# Shaping a minibinder against a Paenibacillus leucine-rich repeat protein

A leucine in a loop at the very end of the target chain stands out at this site, with side chains from both the strands and the helix of the starting binder gathered around it. The target is a leucine-rich repeat domain-containing protein from an unclassified Paenibacillus, possibly a single domain of it.

Target sequence: MNKNDDESLTKEDLESLTDVFLSGKGIKSLQGLEYAVNVTTLDLSRNPINDLSPLAGLIKLRRLEAADNNIKDLAPVSKTTGLG

Starting minibinder, 73 residues: MPRIYLRRFRSRRTGDEAVSLALIDDDDPDREPLFFMYLDVPNRDVPEQLLEMGRREARRLGLEVVEEVYYVD

That leucine is target Leu83. Nearby, the binder's third strand pairs with the target backbone between Arg62 and Asp68, while its first helix lies across target Leu74 and Ser78. All structures here are computer models, and every effect on binding is predicted from them rather than measured.

## 1. Gln49Tyr

Gln49, on the binder's helix, hydrogen-bonds to the backbone of target Leu74. Is Gln49Tyr likely to be harmful to binding?

Result: Yes, it is predicted to be harmful, and the starting design remains the running best. The mutant has no reliable modelled placement. Tyrosine probably cannot put its hydroxyl where the glutamine amide meets the backbone.

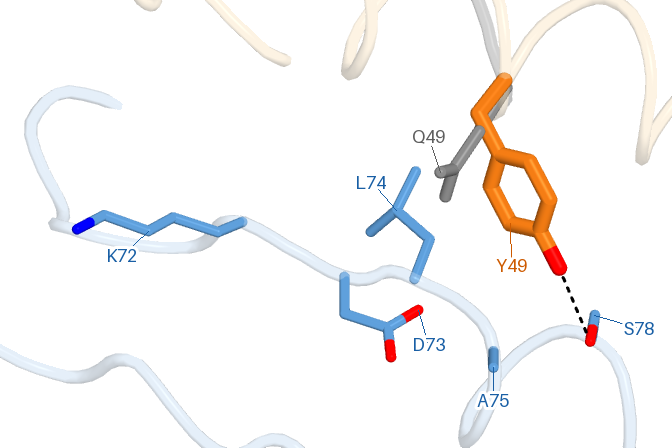
Gln49Tyr, with the old side chain in gray, the new one in orange, and target Lys72, Asp73, Leu74, Ala75 and Ser78 in blue. In every panel, a dashed line is a polar contact in that particular model; the discussion ignores those that don't recur across predictions.

## 2. Gln49Met

Methionine is closer in shape to binder Gln49, which bonds to the backbone of target Leu74. Would the Gln49Met mutant be preferred over the running best for engaging the target?

Result: No, the running best is predicted to bind better and stays. The mutant's contacts are uncertain, but both replacements remove the amide, suggesting that its hydrogen bonding matters more than filling the space.

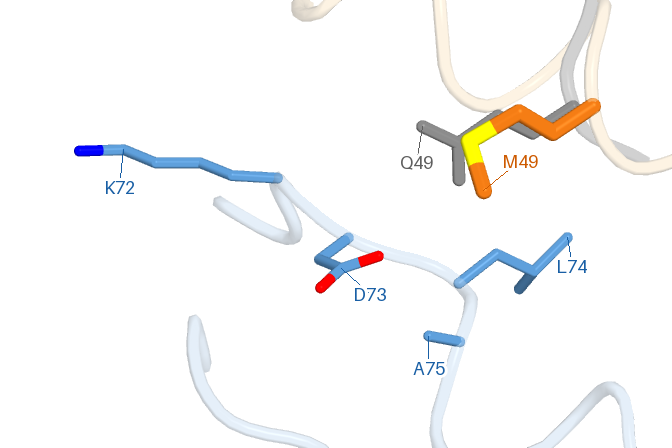
Gln49Met beside target Lys72, Asp73, Leu74 and Ala75.

## 3. Glu57Asp

Farther along the binder's helix, Glu57 rests against target Leu83. Would Glu57Asp strengthen how the binder grips the target?

Result: No, predicted binding stays roughly where it was, and the mutation is not carried forward. Asp57 still touches Leu83, and binder Gln49 gains a hydrogen bond to target Asp73. The shorter acid appears to serve about equally well.

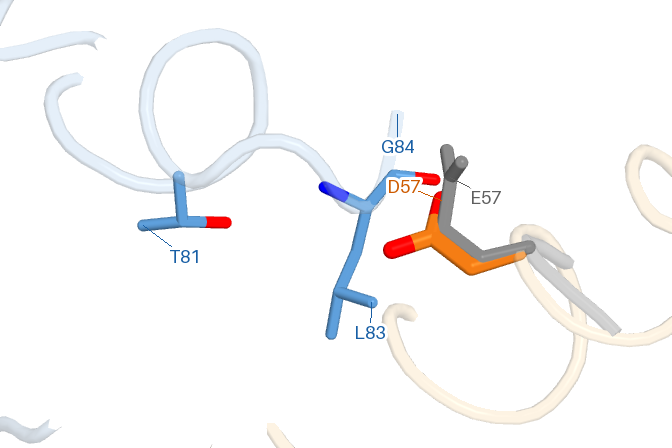
Glu57Asp with target Thr81, Leu83 and Gly84.

## 4. Leu50Phe

Leu50 of the binder's helix makes a nonpolar contact with target Leu74. Is Leu50Phe deleterious to binding of the target?

Result: Yes, it is computed to be deleterious, so leucine stays. The model cannot place the mutant with confidence. A rigid aromatic ring may be too bulky for the space between the helix and Leu74.

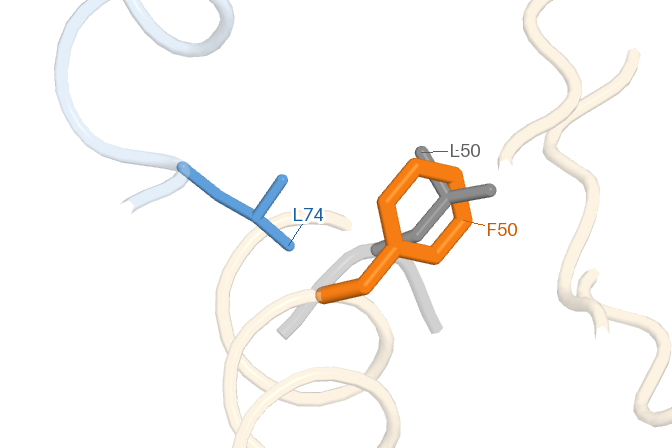
Leu50Phe next to target Leu74.

## 5. Met53Gln

Binder Met53 reaches from the helix to touch target Ser78. Met53Gln: keep or toss, binding-wise?

Result: Toss; predicted binding worsens. No dependable bound arrangement emerges. Glutamine has a similar length but is much more polar, so the position probably prefers a side chain that sheds water easily.

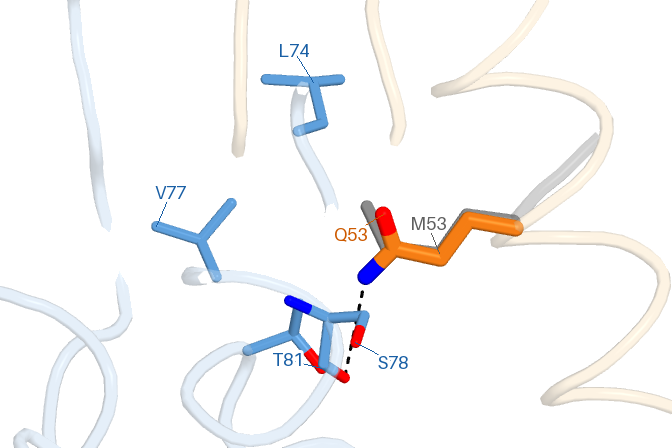
Met53Gln among target Leu74, Val77, Ser78 and Thr81.

## 6. Leu39Glu

On the binder's third strand, Leu39 sits against target Ala66 and Leu74. Is Leu39Glu likely to harm binding?

Result: Yes, harm is predicted, and the mutation is dropped. Where the glutamate would settle is unclear. Burying a carboxylate is generally costly, and these nonpolar neighbours would probably offer little in return.

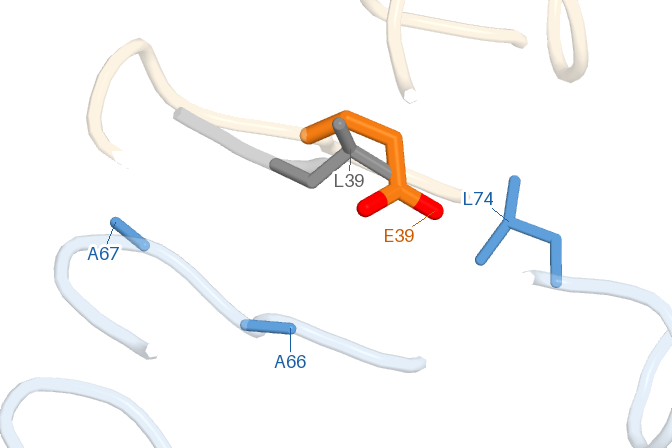
Leu39Glu overlaid on the earlier design's pose, with target Ala66, Ala67 and Leu74.

## 7. Pro33Ser

Pro33, in a binder loop before the third strand, only grazes target Arg63. Would the Pro33Ser mutant be preferred over the running best?

Result: No, the running best is expected to bind better and is retained. The mutant has no well-defined position on the target, and so faint an original contact explains little. Proline's rigidity may help to position the strand that follows.

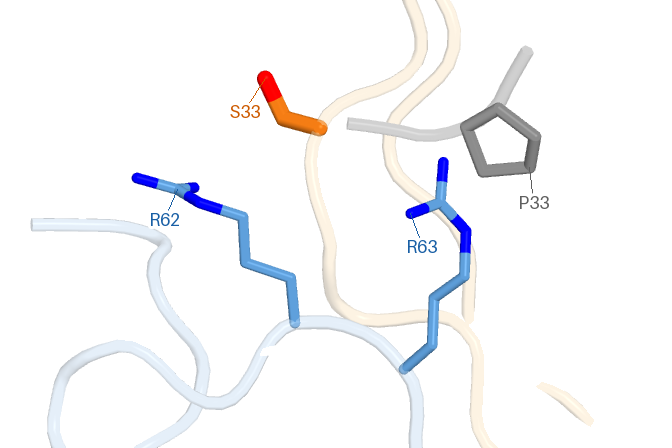
Pro33Ser superimposed on the earlier design's pose, near target Arg62 and Arg63.

## 8. Leu50Asn

Asparagine puts a small amide where Leu50 of the binder's helix meets target Leu74. Would Leu50Asn strengthen the binder's grip?

Result: No, it weakens the predicted grip and is set aside. The modelled complex is too uncertain to show new contacts. A polar group facing Leu74 plausibly gives up water without finding a hydrogen-bond partner.

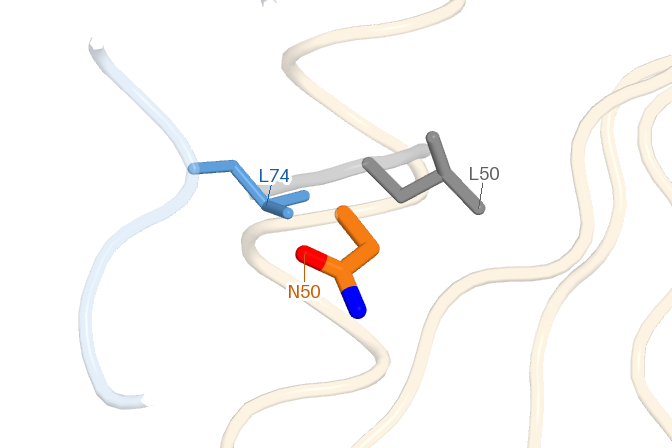
Leu50Asn laid over the earlier design's pose, beside target Leu74.

## 9. Arg60Lys

Arg60, late in the binder's helix, brushes target Leu83 and Gly84. Is Arg60Lys deleterious to binding?

Result: No, it is predicted to be neutral, and the running best keeps arginine. Lys60 hydrogen-bonds to the backbone of Gly84. A bond at the tip of the target chain, where water probably competes for it, may be worth little.

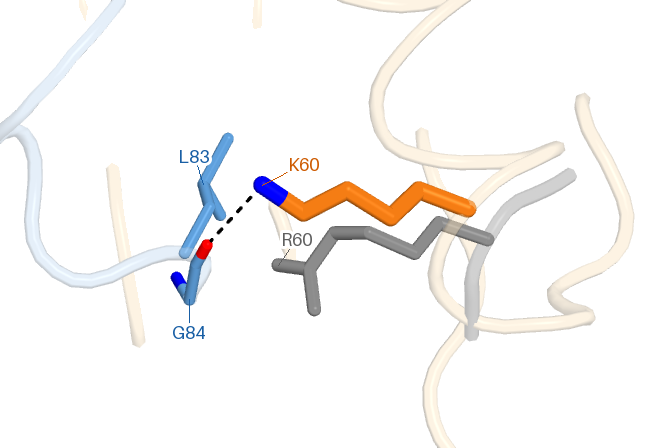
Arg60Lys with target Leu83 and Gly84.

## 10. Asp40Arg

Asp40, on the binder's third strand, touches target Ala67 and shares a backbone hydrogen bond with target Asp68. Asp40Arg: keep or toss, binding-wise?

Result: Keep; predicted binding improves, and this mutant becomes the running best. Arg40 preserves both contacts and adds a salt bridge to Asp68. The likely benefit is that two neighbouring negative charges become an attracting pair while the backbone pairing stays intact.

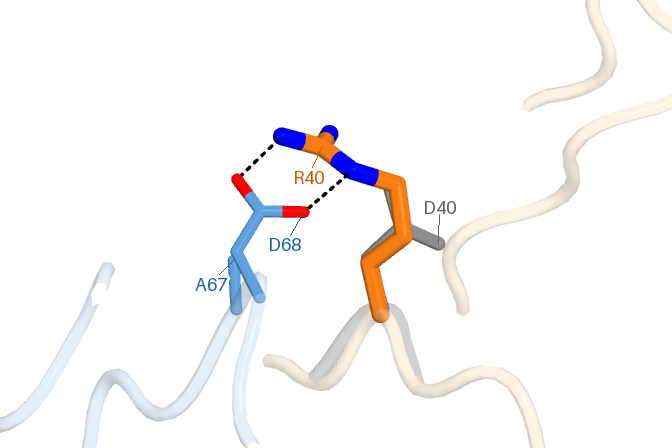
Asp40Arg alongside target Ala67 and Asp68.

## 11. Val46Trp

Early in the binder's helix, Val46 nestles against target Ile71, Lys72 and Leu74. Is Val46Trp likely to be harmful to binding?

Result: Yes, predicted binding is far worse, and valine stays. The model finds no convincing fit for the mutant. Tryptophan probably overfills a space suited to valine and pushes the helix away from the target loop.

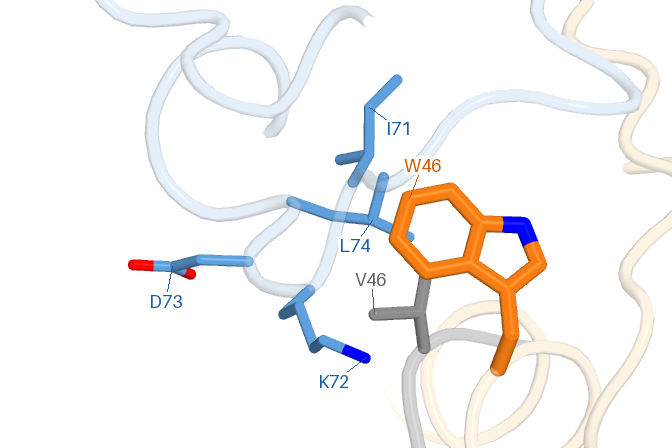
Val46Trp with target Ile71, Lys72, Asp73 and Leu74.

## 12. Met53Phe

In the running best, helix residue Met53 still leans on target Ser78. Would the Met53Phe mutant be preferred for engaging the target?

Result: Yes, it is predicted to bind better, making Asp40Arg/Met53Phe the running best. The ring touches Ser78 and extends to target Thr81 and Leu83. Binder Ile4 also reaches Leu83, binder Glu57 bonds to its backbone, and binder Gln49 bonds to target Asp73, although binder Val46 loses target Leu74. Broader nonpolar coverage is the likely reason, consistent with the setback from glutamine here.

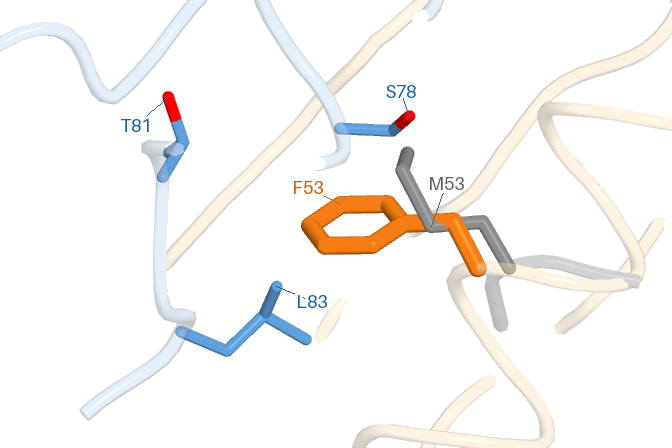
Met53Phe beside target Ser78, Thr81 and Leu83.

## 13. Asp45Glu

Asp45, on the binder's helix, makes no lasting contact with the target. Would Asp45Glu strengthen how the binder grips it?

Result: No, computed binding stays about the same, and aspartate is retained. Glu45 makes no lasting contact either. Moving the same charge one carbon farther out probably changes little for the target.

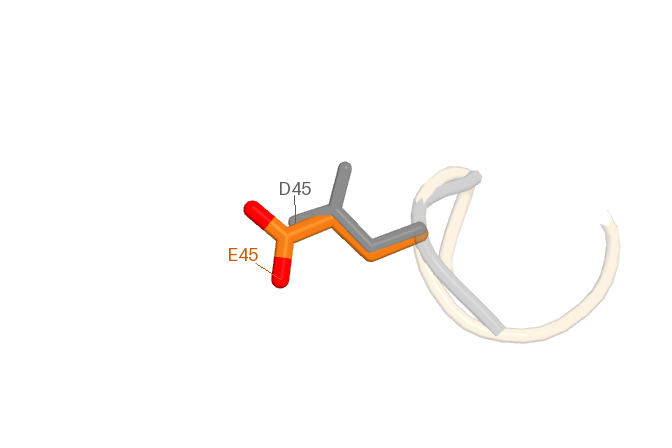
Asp45Glu, with no target residue close enough to draw.

## 14. Met37Leu

Met37 projects from the binder's third strand onto target Leu64 and Val77. Is Met37Leu deleterious to binding of the target?

Result: Yes, it is predicted to be strongly deleterious and is rejected. Leu37 still touches both residues, but binder Phe53 loses target Thr81 and Leu83, and binder Gln49 loses its bond to target Asp73. Branched leucine may fit less easily than flexible methionine and unseat the helix, so even a conservative mutation can have effects beyond its own contacts.

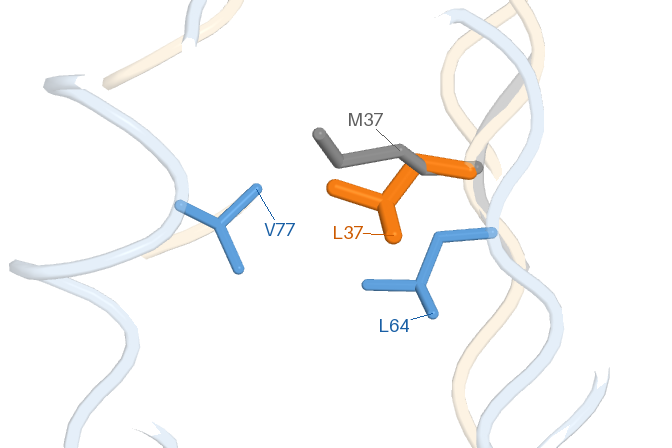
Met37Leu facing target Leu64 and Val77.

## 15. Phe35Lys

Phe35, also on the binder's third strand, lies against target Arg62, Thr81 and Leu83. Phe35Lys: keep or toss, binding-wise?

Result: Toss; predicted binding worsens greatly. Lys35 touches Arg62 and Leu83 and hydrogen-bonds to the backbones of target Leu61, Thr81 and Gly82, while binder Leu21 gains contact with Leu83. However, binder Met37, Gln49 and Phe53 lose their respective links to target Leu64, Asp73 and Thr81. The new bonds apparently cannot repay the cost of removing the ring and confining a charge.

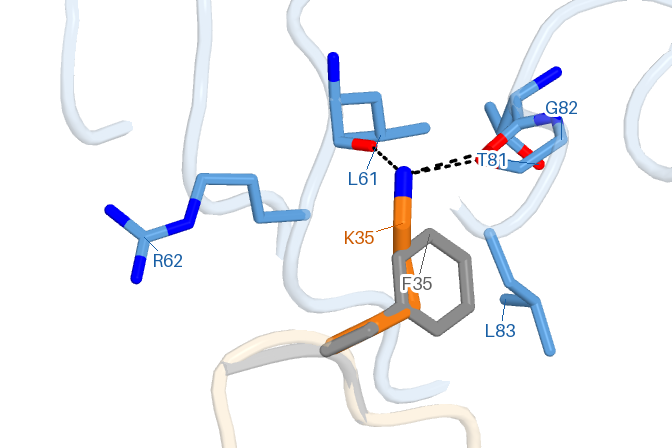
Phe35Lys among target Leu61, Arg62, Thr81, Gly82 and Leu83.

## 16. Pro47Arg

Pro47 sits early in the binder's helix and has no consistent target contact. Is Pro47Arg likely to harm binding?

Result: No, it is predicted to be beneficial, and the running best becomes Asp40Arg/Pro47Arg/Met53Phe. Arg47 has no consistent target contact either, but binder Leu21 now meets target Leu83, and binder Arg40 adds a backbone hydrogen bond with target Ala66. The effect seems indirect, perhaps arising from a more relaxed helix or attraction to the acidic target.

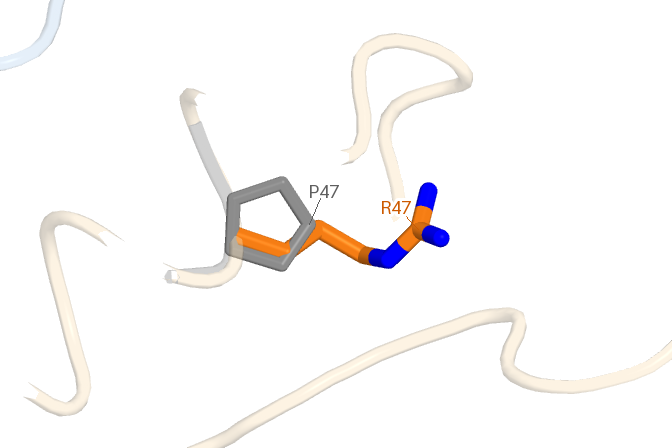
Pro47Arg, with no target residue near enough to be shown.

## 17. Leu50Ala

Alanine trims binder Leu50, which rests on target Leu74, to a methyl group. Would the Leu50Ala mutant be preferred over the running best?

Result: No; neither is predicted to bind better, so leucine remains. Ala50 only skims Leu74, while binder Met37 gains contact with that residue and loses target Val77. Alanine suits a helix and avoids both phenylalanine's bulk and asparagine's polarity, which may explain the tolerance, though those mutants come from an earlier running best.

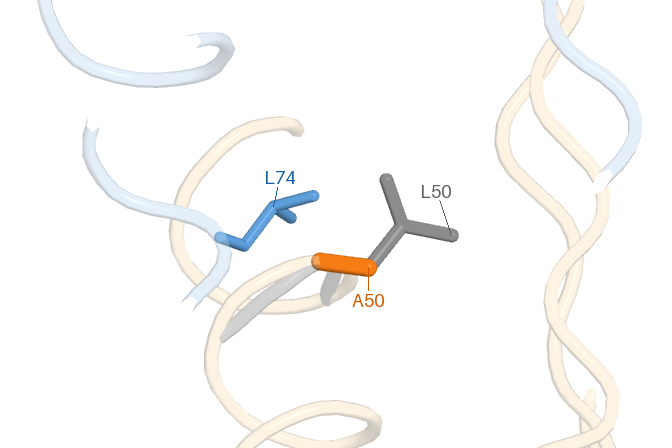
Leu50Ala opposite target Leu74.

## 18. Val41Thr

Val41, on the binder's third strand, touches target Asn69 and Ile71. Would Val41Thr strengthen the binder's grip?

Result: Yes, it strengthens predicted binding and joins the running best. Thr41 holds no persistent target contact, so the contacts do not explain the gain. Threonine keeps the branched shape that suits a strand, and its hydroxyl may be more comfortable near water.

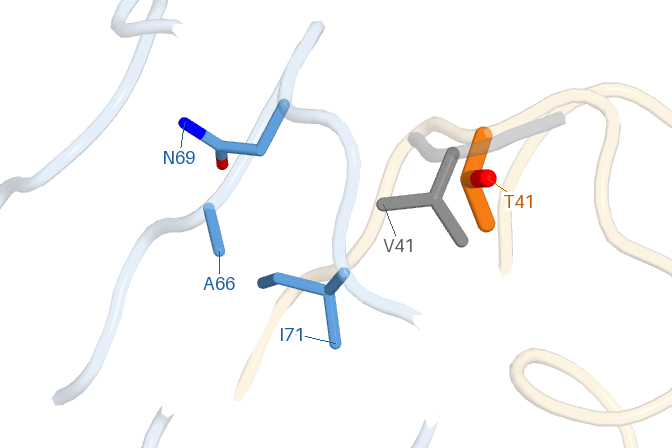
Val41Thr with target Ala66, Asn69 and Ile71.

## The best design

The best design overall is Asp40Arg/Val41Thr/Pro47Arg/Met53Phe. Its interface is modelled with confidence, and it is predicted to bind far better than the starting design.

Final sequence: MPRIYLRRFRSRRTGDEAVSLALIDDDDPDREPLFFMYLRTPNRDVREQLLEFGRREARRLGLEVVEEVYYVD

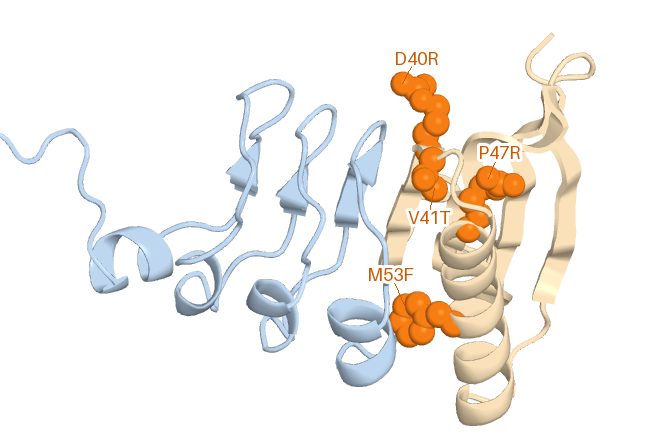
The whole final complex, with the target in pale blue, the binder in pale orange, and side chains that differ from the start as orange spheres.

## What this target wants from a binder

The predictions favor a strand that pairs with the target's backbone, with binder Phe36, Tyr38 and Arg40 bonding along target Arg62, Leu64, Ala66 and Asp68. On that strand they favor an aromatic ring at position 35, flexible methionine at 37, nonpolar leucine at 39 and a positive charge at 40, facing target Asp68.

On the binder's helix, they favor a compact side chain at 46, glutamine at 49 for hydrogen bonds to target Asp73 and Leu74, and leucine or alanine at 50. Phenylalanine at 53 joins binder Ile4, Leu21, Leu23 and Phe35 around target Leu83. Binder Pro33, Thr41 and Arg47 are preferred despite little direct contact, while conservative mutations at 45, 57 and 60 make little predicted difference.

The largest predicted losses in binding warn against great bulk at binder position 46, branched leucine at 37 and lysine at 35. The models also disfavor replacing the amide at 49, placing a ring at 50, or putting polar groups into the nonpolar contacts at 39, 50 and 53.